# Fitting a minibinder to a bacterial DUF1440 protein

The starting design is a 69-residue minibinder that lays a beta sheet against a helix of its target, a bacterial DUF1440 domain-containing protein. A neighboring binder loop reaches over the stretch that follows the helix.

The target sequence: MRKPLNNILIGAAAGAAATWLMDQITTKMYEAQPQEITDRENAVRGDKTAYEIASEKIFHTDKFGTAIHWALGISAGVLYGALRNRTPFRYGSGVAFGVAFWLLMDELANTALGLTPPPKQFPWQTHARGLAGHAVLGAALELPYDAMDVGH

The starting binder: GSKYRVEKVYPDQKRSFSVFDKEGNLVAMAYRPPKSKSKRFTFYPLEGVDFPPSEEDIEELQELIKEAQ

This is the structural model for those sequences.
Amino acid sequence: MRKPLNNILIGAAAGAAATWLMDQITTKMYEAQPQEITDRENAVRGDKTAYEIASEKIFHTDKFGTAIHWALGISAGVLYGALRNRTPFRYGSGVAFGVAFWLLMDELANTALGLTPPPKQFPWQTHARGLAGHAVLGAALELPYDAMDVGH
Amino acid sequence: GSKYRVEKVYPDQKRSFSVFDKEGNLVAMAYRPPKSKSKRFTFYPLEGVDFPPSEEDIEELQELIKEAQ
Repeated sequence: MRKPLNNILIGAAAGAAATWLMDQITTKMYEAQPQEITDRENAVRGDKTAYEIASEKIFHTDKFGTAIHWALGISAGVLYGALRNRTPFRYGSGVAFGVAFWLLMDELANTALGLTPPPKQFPWQTHARGLAGHAVLGAALELPYDAMDVGH
Repeated sequence: GSKYRVEKVYPDQKRSFSVFDKEGNLVAMAYRPPKSKSKRFTFYPLEGVDFPPSEEDIEELQELIKEAQ
């Protein structure tokens, strides 16, 4: 039986690695899209990420946006570790968790907290990129457990 | 008088504005990229929204944005 501290450390490390992988995929998708789509996205969100807006609201400066991003990704990893053996996540590869996390946080909570405009204002490419990135995040969160032959 | 109203998307930024018609409906986003040499904003209508601005409407919108900055 693994100790609770080891589970927290595994989840946190998985979260950091998964966040890095997600960022690679979403950055490549963002750079590959036509400039008009990029301008339309920026017109909607005003050149700031939800994390920079959160930093401004909490700390009265936007400079901690990156720290908030990583903290959320690491927290997602710890949370996934706690939830992966529970319905509905006990039957999957982590993708369901990643998609659920994206829907609840990026598509619902961010707009509800005033961190982004309503999702319907964004072009579909913004949503597709978020979905793809978080599917990768979710899959990556499960990988350490598969590598250690730890079931659900 | 004005046919439209504009608001900053967020209080501390200057390059993106929401455009509302006189009924209060969001009809377009206005944007000026940071590397643009022009001070003029480009307008991106929301899908399925009636936003056919005349040249006079565009100039009014540019002035409204200037006042709101």

From the sheet, Ser16, Met29, Tyr31, Tyr44 and Pro45 meet the target between Asp39 and Asp47. From the loop, Tyr10, Asp12 and Gln13 reach the target's Arg45, Gly46, Lys48 and Ile53. All structures and binding effects here are computed, not observed in an experiment. Each step makes one substitution in the working design, the best so far, and is judged against it.

## The sheet face and its neighbors

The binder's Tyr44 packs on the target's Arg40, so what happens with Tyr44 to Asn? The variant ranks far lower and has no reliable docked structure. A short amide probably cannot replace the ring's broad surface.

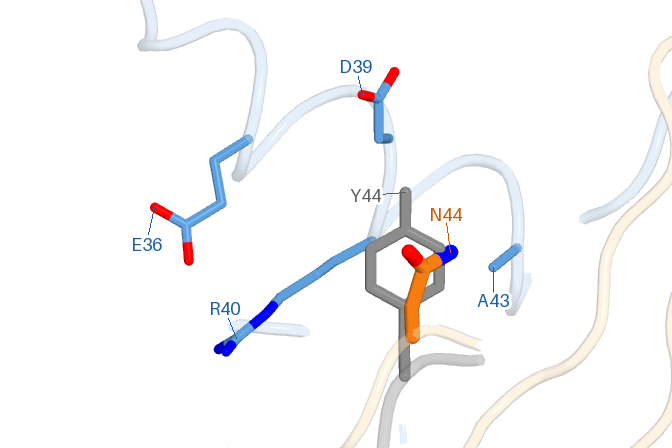
Tyr44 to Asn near the target's Glu36, Asp39, Arg40 and Ala43, with the old side chain gray, the new one orange and target residues blue. In every panel, a dashed line is a polar contact in that particular model; only those that persist from model to model count as bonds in the text.

How does Tyr31 to Phe fare, given that this tyrosine lies on the target's Asp39, Asn42, Ala43 and Asp47 and hydrogen-bonds to Asp47? Predicted affinity decreases sharply, and the binder's placement becomes uncertain. Only the hydroxyl is gone, which suggests that its polar contact matters.

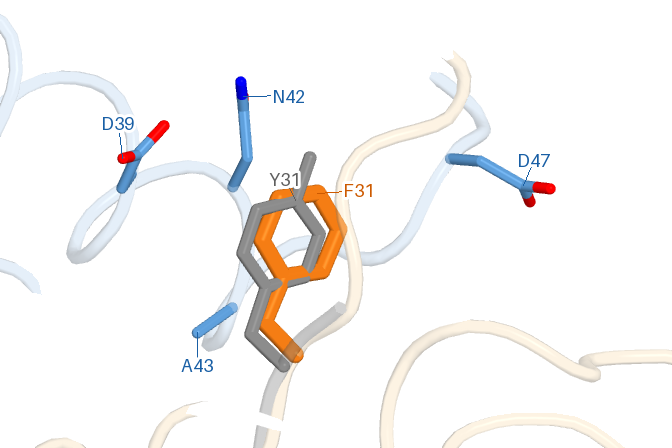
Tyr31 to Phe beside the target's Asp39, Asn42, Ala43 and Asp47.

What about Tyr44 to Arg, again replacing the ring on the target's Arg40? This is predicted to be strongly deleterious, with no dependable pose. Repulsion between the arginines may contribute, but neutral Asn also fares badly, so losing the ring is the simpler explanation.

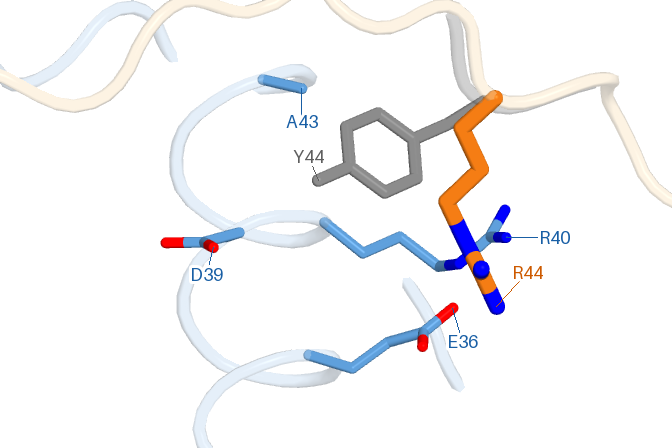
Tyr44 to Arg, laid onto the earlier design's pose, with the target's Glu36, Asp39, Arg40 and Ala43.

The binder's Gln13 rests on the target's Gly46, so what does Gln13 to Tyr do? It ranks about the same, and Gln13 stays. The tyrosine packs on the target's Gly46 and Asp47 and hydrogen-bonds to both, to Gly46 through the backbone. These added contacts bring no evident gain.

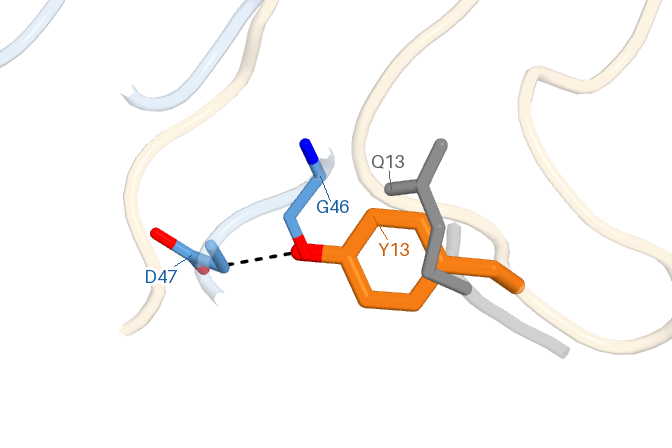
Gln13 to Tyr next to the target's Gly46 and Asp47.

How does the contact with the target's Arg40 respond to Tyr44 to Phe? The substitution is predicted to be neutral and is not kept. Phenylalanine packs on the target's Asp39, Arg40 and Ala43. Here, unlike at position 31, the ring alone appears sufficient.

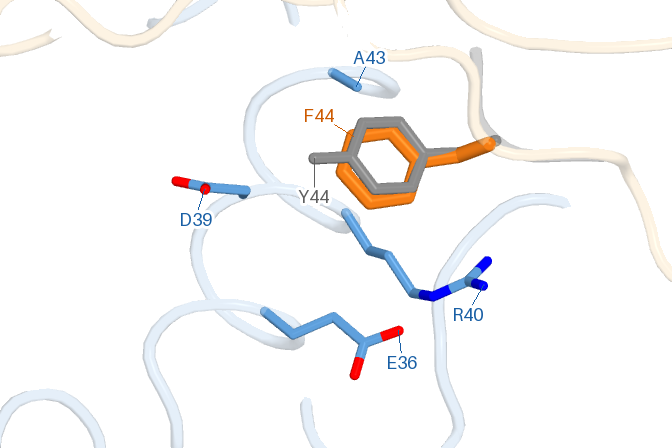
Tyr44 to Phe among the target's Glu36, Asp39, Arg40 and Ala43.

## Charged patches around Asp47, Lys48 and Asp39

The binder's Arg15 only grazes the target's Asp47, so what follows from Arg15 to Asp? The variant ranks lower and cannot be placed with confidence. Even a light contact may matter when a substitution turns charge attraction into repulsion.

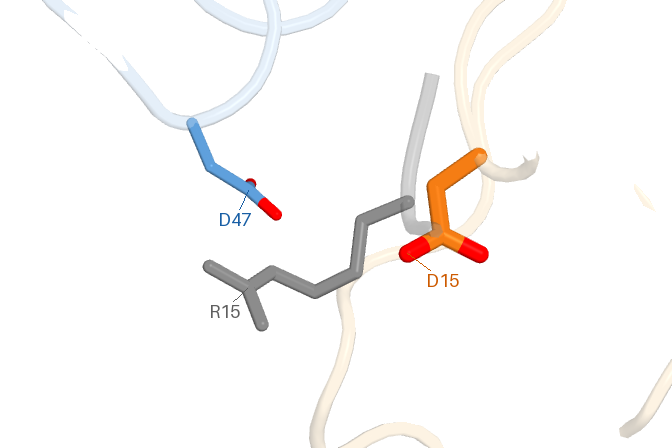
Arg15 to Asp near the target's Asp47.

What of Asp12 to Tyr, where the aspartate forms a salt bridge with the target's Lys48 but sits near the like-charged Glu56? The modelled interface improves, and Tyr12 joins the working design. The ring packs on both Lys48 and Glu56, while the binder's Tyr10 gains contact with Lys48. Removing the repulsion and adding packing probably outweigh the lost salt bridge.

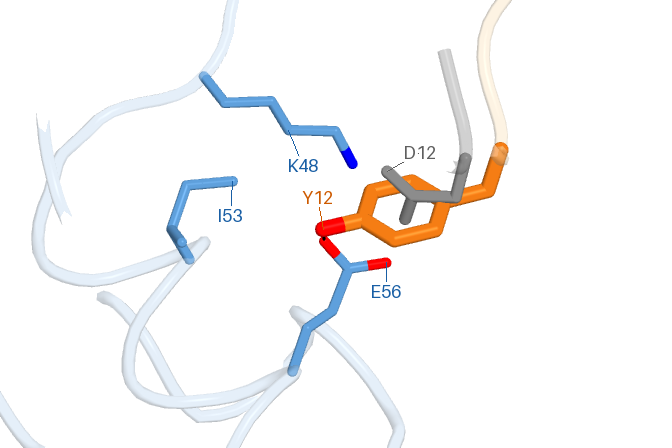
Asp12 to Tyr with the target's Lys48, Ile53 and Glu56.

What does Tyr31 to Asn do to the patch formed by the target's Asp39, Asn42, Ala43 and Asp47? It is computed to be highly unfavorable, leaving no trustworthy pose. Asparagine can donate a hydrogen bond, but it likely lacks the reach and surface of tyrosine.

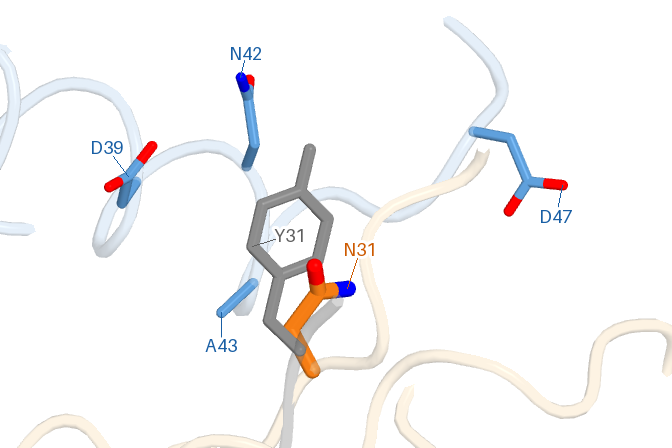
Tyr31 to Asn beside the target's Asp39, Asn42, Ala43 and Asp47.

The binder's Pro33 scarcely meets the target's Asp39, so how does Pro33 to Lys turn out? Predicted affinity is essentially unchanged, and proline remains. The lysine forms a salt bridge with Asp39, while the binder's Tyr10 loses the target's Gly46. Ion pairs at an interface's edge often add little, since water competes for both charges.

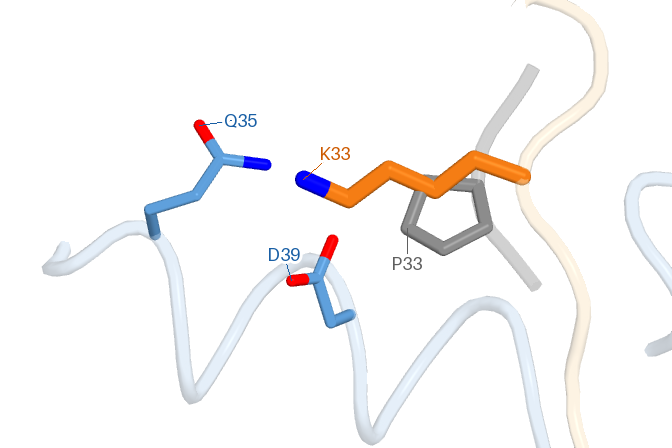
Pro33 to Lys near the target's Gln35 and Asp39.

## Backbone contacts and the adjoining loop

What comes of Pro45 to Gln, at a binder position whose backbone hydrogen-bonds to the target's Arg40? The ranking holds level, so Pro45 stays. Glutamine makes the same backbone bond, which plausibly explains why the side chain matters little.

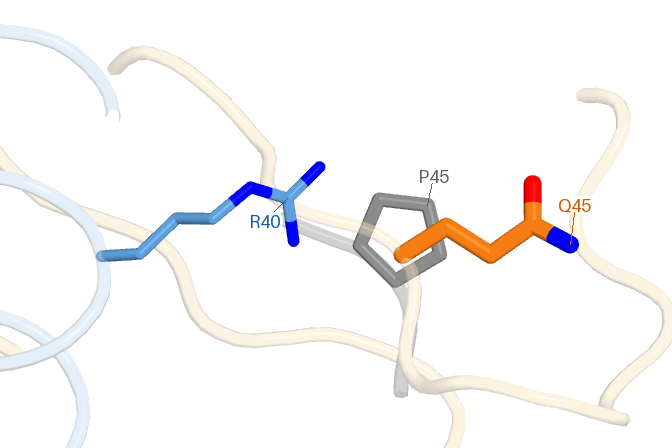
Pro45 to Gln next to the target's Arg40.

The binder's Ser16 touches the target's Ala43 and hydrogen-bonds to its backbone, so what is the effect of Ser16 to Gln? The modelled interface deteriorates. Glutamine bonds to the backbone of the target's Val44 instead, the binder shifts, and its Tyr10 loses the target's Gly46, Lys48 and Ile53. The longer side chain seems too big for this close approach.

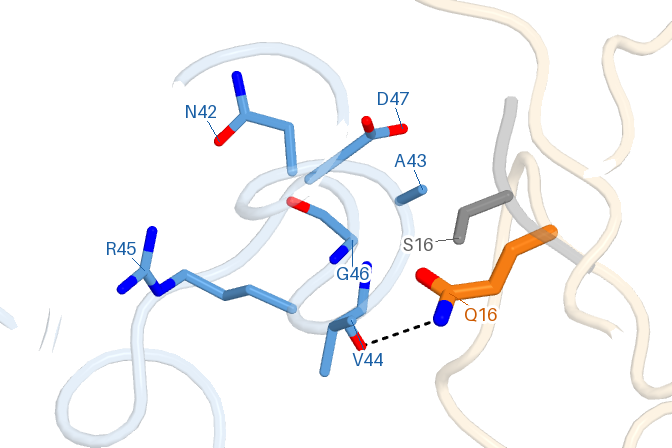
Ser16 to Gln along the target's Asn42, Ala43, Val44, Arg45, Gly46 and Asp47.

In the working design Arg15 now forms a salt bridge with the target's Asp47, so where does Arg15 to His land? It ranks lower. Histidine hardly reaches Asp47, and the binder's Tyr10 trades the target's Gly46 and Lys48 for Leu115 and Thr116. Together with the aspartate result, this suggests a preference for a long, positive side chain.

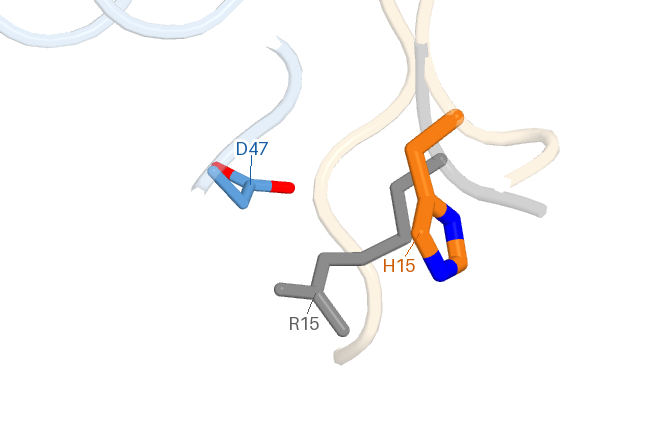
Arg15 to His near the target's Asp47.

What happens with Tyr10 to Asn, replacing a ring that lies on the target's Gly46, Lys48 and Ile53? Predicted affinity increases, and Asn10 is carried forward. Of those contacts it keeps only Ile53, but the binder's Tyr12 now reaches the target's Ile53 and Lys57, and Ser16 gains a hydrogen bond to the backbone of the target's Asn42. The smaller residue may let its neighbors settle more closely.

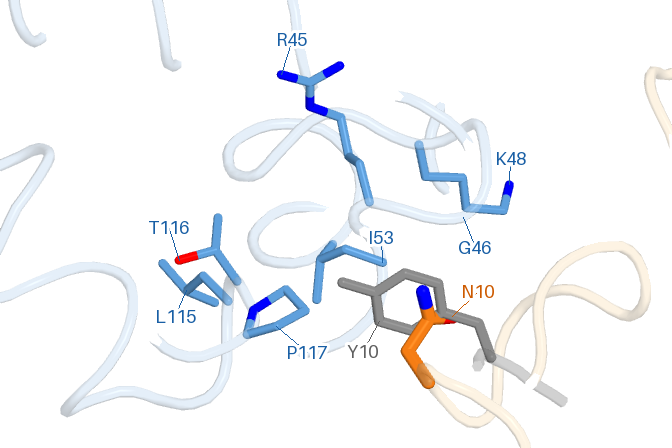
Tyr10 to Asn among the target's Arg45, Gly46, Lys48, Ile53, Leu115, Thr116 and Pro117.

With Ser16 bonded to the backbone of the target's Asn42 and Ala43, how does Ser16 to Leu do? It is predicted to be severely deleterious. Leucine packs on the target's Ala43 and Gly46 but makes neither hydrogen bond, and the binder's Tyr12 and Arg15 lose packing on the target's Lys48 and Asp47, respectively. Extra bulk and the missing hydroxyl probably both count.

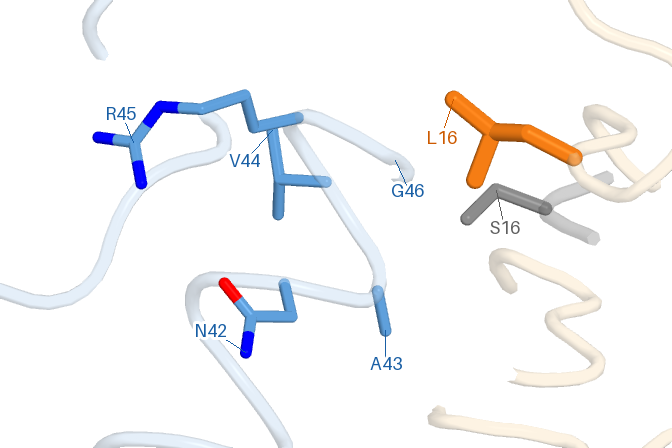
Ser16 to Leu along the target's Asn42, Ala43, Val44, Arg45 and Gly46.

## Around the target's Ala43 and Ile53

Tyr44 now covers the target's Asp39, Arg40 and Ala43, so what does Tyr44 to Gln bring? The modelled interface deteriorates markedly. Glutamine retains only Ala43, and the binder's Pro45 loses its backbone bond to Arg40. Every nonaromatic residue tried here points to a need for a ring.

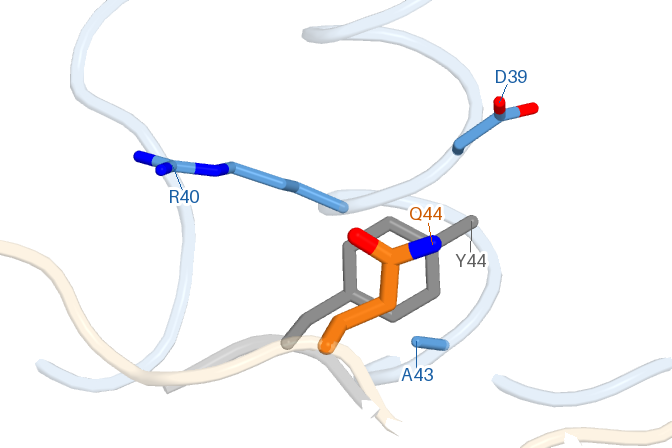
Tyr44 to Gln with the target's Asp39, Arg40 and Ala43.

And Tyr31 to Glu, where the ring currently rests on the target's Asp39, Asn42 and Ala43? The variant ranks much lower, with no credible docking. It removes the ring and likely puts a negative charge near the target's Asp39 and Asp47. Tyrosine's hydrogen bond to Asp47 is absent from this working design's model, so that bond may be only part of its value.

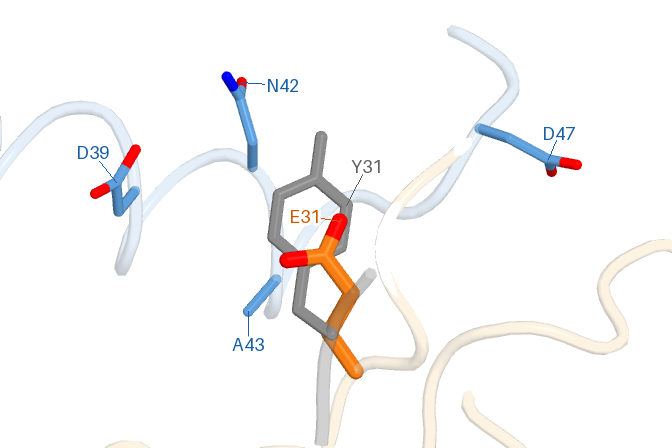
Tyr31 to Glu beside the target's Asp39, Asn42, Ala43 and Asp47.

The binder's Tyr12 spans the target's Lys48, Ile53, Glu56 and Lys57, so how does Tyr12 to Arg compare? Predicted affinity decreases. Arginine forms a salt bridge with Glu56 but gives up the ring's packing. Like aspartate, it pairs with one charge in a mixed patch that seems better served by a neutral ring.

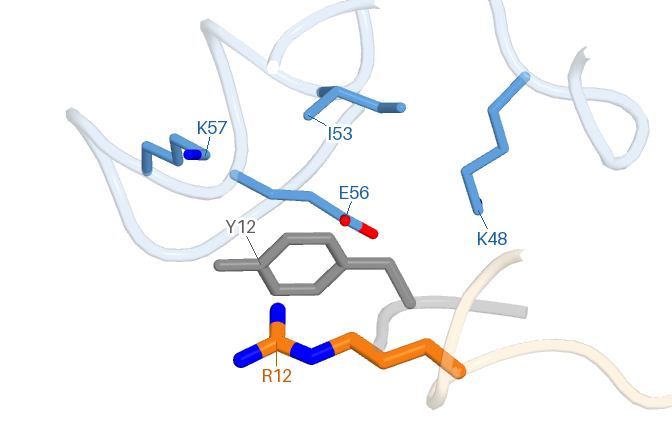
Tyr12 to Arg among the target's Lys48, Ile53, Glu56 and Lys57.

What about Asn10 to Leu, where the asparagine touches the target's Ile53? This is computed to be very unfavorable. Leucine packs on the target's Thr116 instead, and the binder's Tyr12 loses the target's Lys48. As with tyrosine, a larger, more hydrophobic side chain may seat the loop less well, though the contacts do not explain the size of the drop.

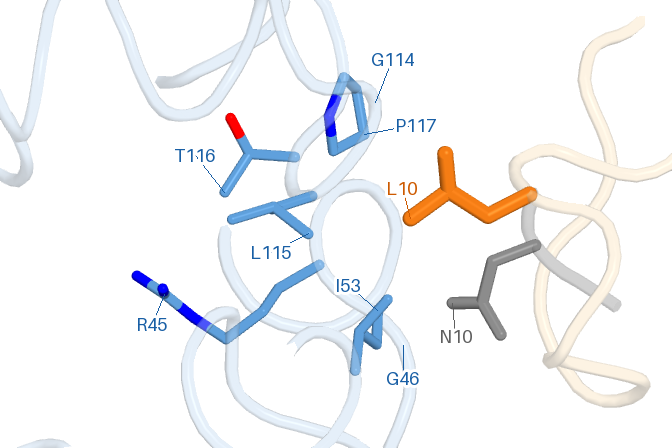
Asn10 to Leu with the target's Arg45, Gly46, Ile53, Gly114, Leu115, Thr116 and Pro117.

The binder's Met29 sits on the target's Ala43 and Val44, so what does Met29 to Phe change? It is predicted to be beneficial and enters the working design. Phenylalanine keeps both contacts and adds the target's Gln121, while the binder's Asn10 gains a hydrogen bond to the backbone of the target's Arg45. Tyr12 loses the target's Lys57 and Ser16 its bond to the target's Asn42, but fuller coverage of this small hydrophobic patch probably compensates.

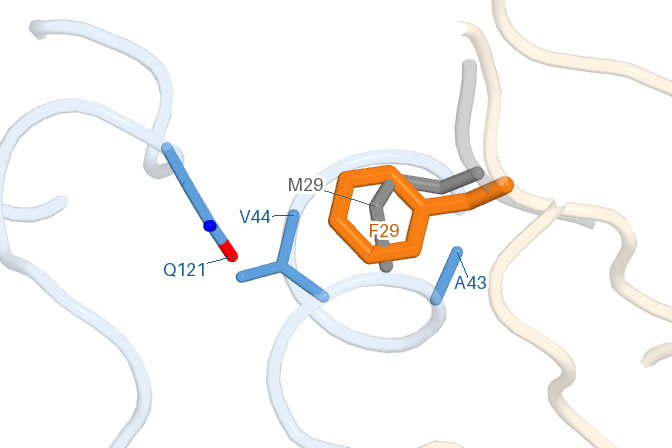
Met29 to Phe against the target's Ala43, Val44 and Gln121.

## What this target wants

The best design combines Asp12 to Tyr, Tyr10 to Asn and Met29 to Phe. It ranks far higher than the start, and its interface is predicted with confidence.

Its sequence: GSKYRVEKVNPYQKRSFSVFDKEGNLVAFAYRPPKSKSKRFTFYPLEGVDFPPSEEDIEELQELIKEAQ

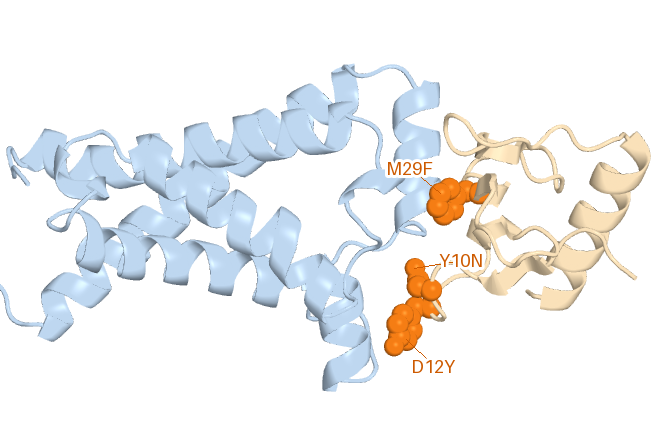
The final complex, with the target pale blue, the binder pale orange and the side chains that differ from the start as orange spheres.

On the binder's sheet, the predictions favor aromatic rings against the target's helix: Tyr or Phe at position 44 over Arg40, Phe at 29 over Ala43 and Val44, and specifically Tyr at 31, whose hydroxyl can reach Asp47. Beside them, position 16 does best with a small serine that hydrogen-bonds to the target's backbone.

In the binder's loop, they favor a compact, polar Asn at 10 near the target's Arg45 and Ile53, a neutral Tyr at 12 across the target's Ile53 and Glu56, and Arg at 15 facing the target's Asp47. Positions 13, 33 and 45 tolerate the substitutions tried without predicted gain.

The computed results argue against losing the ring at 31 or 44, adding bulk at 10 or 16, placing a charge at 12, and bringing an acidic side chain near the target's Asp47.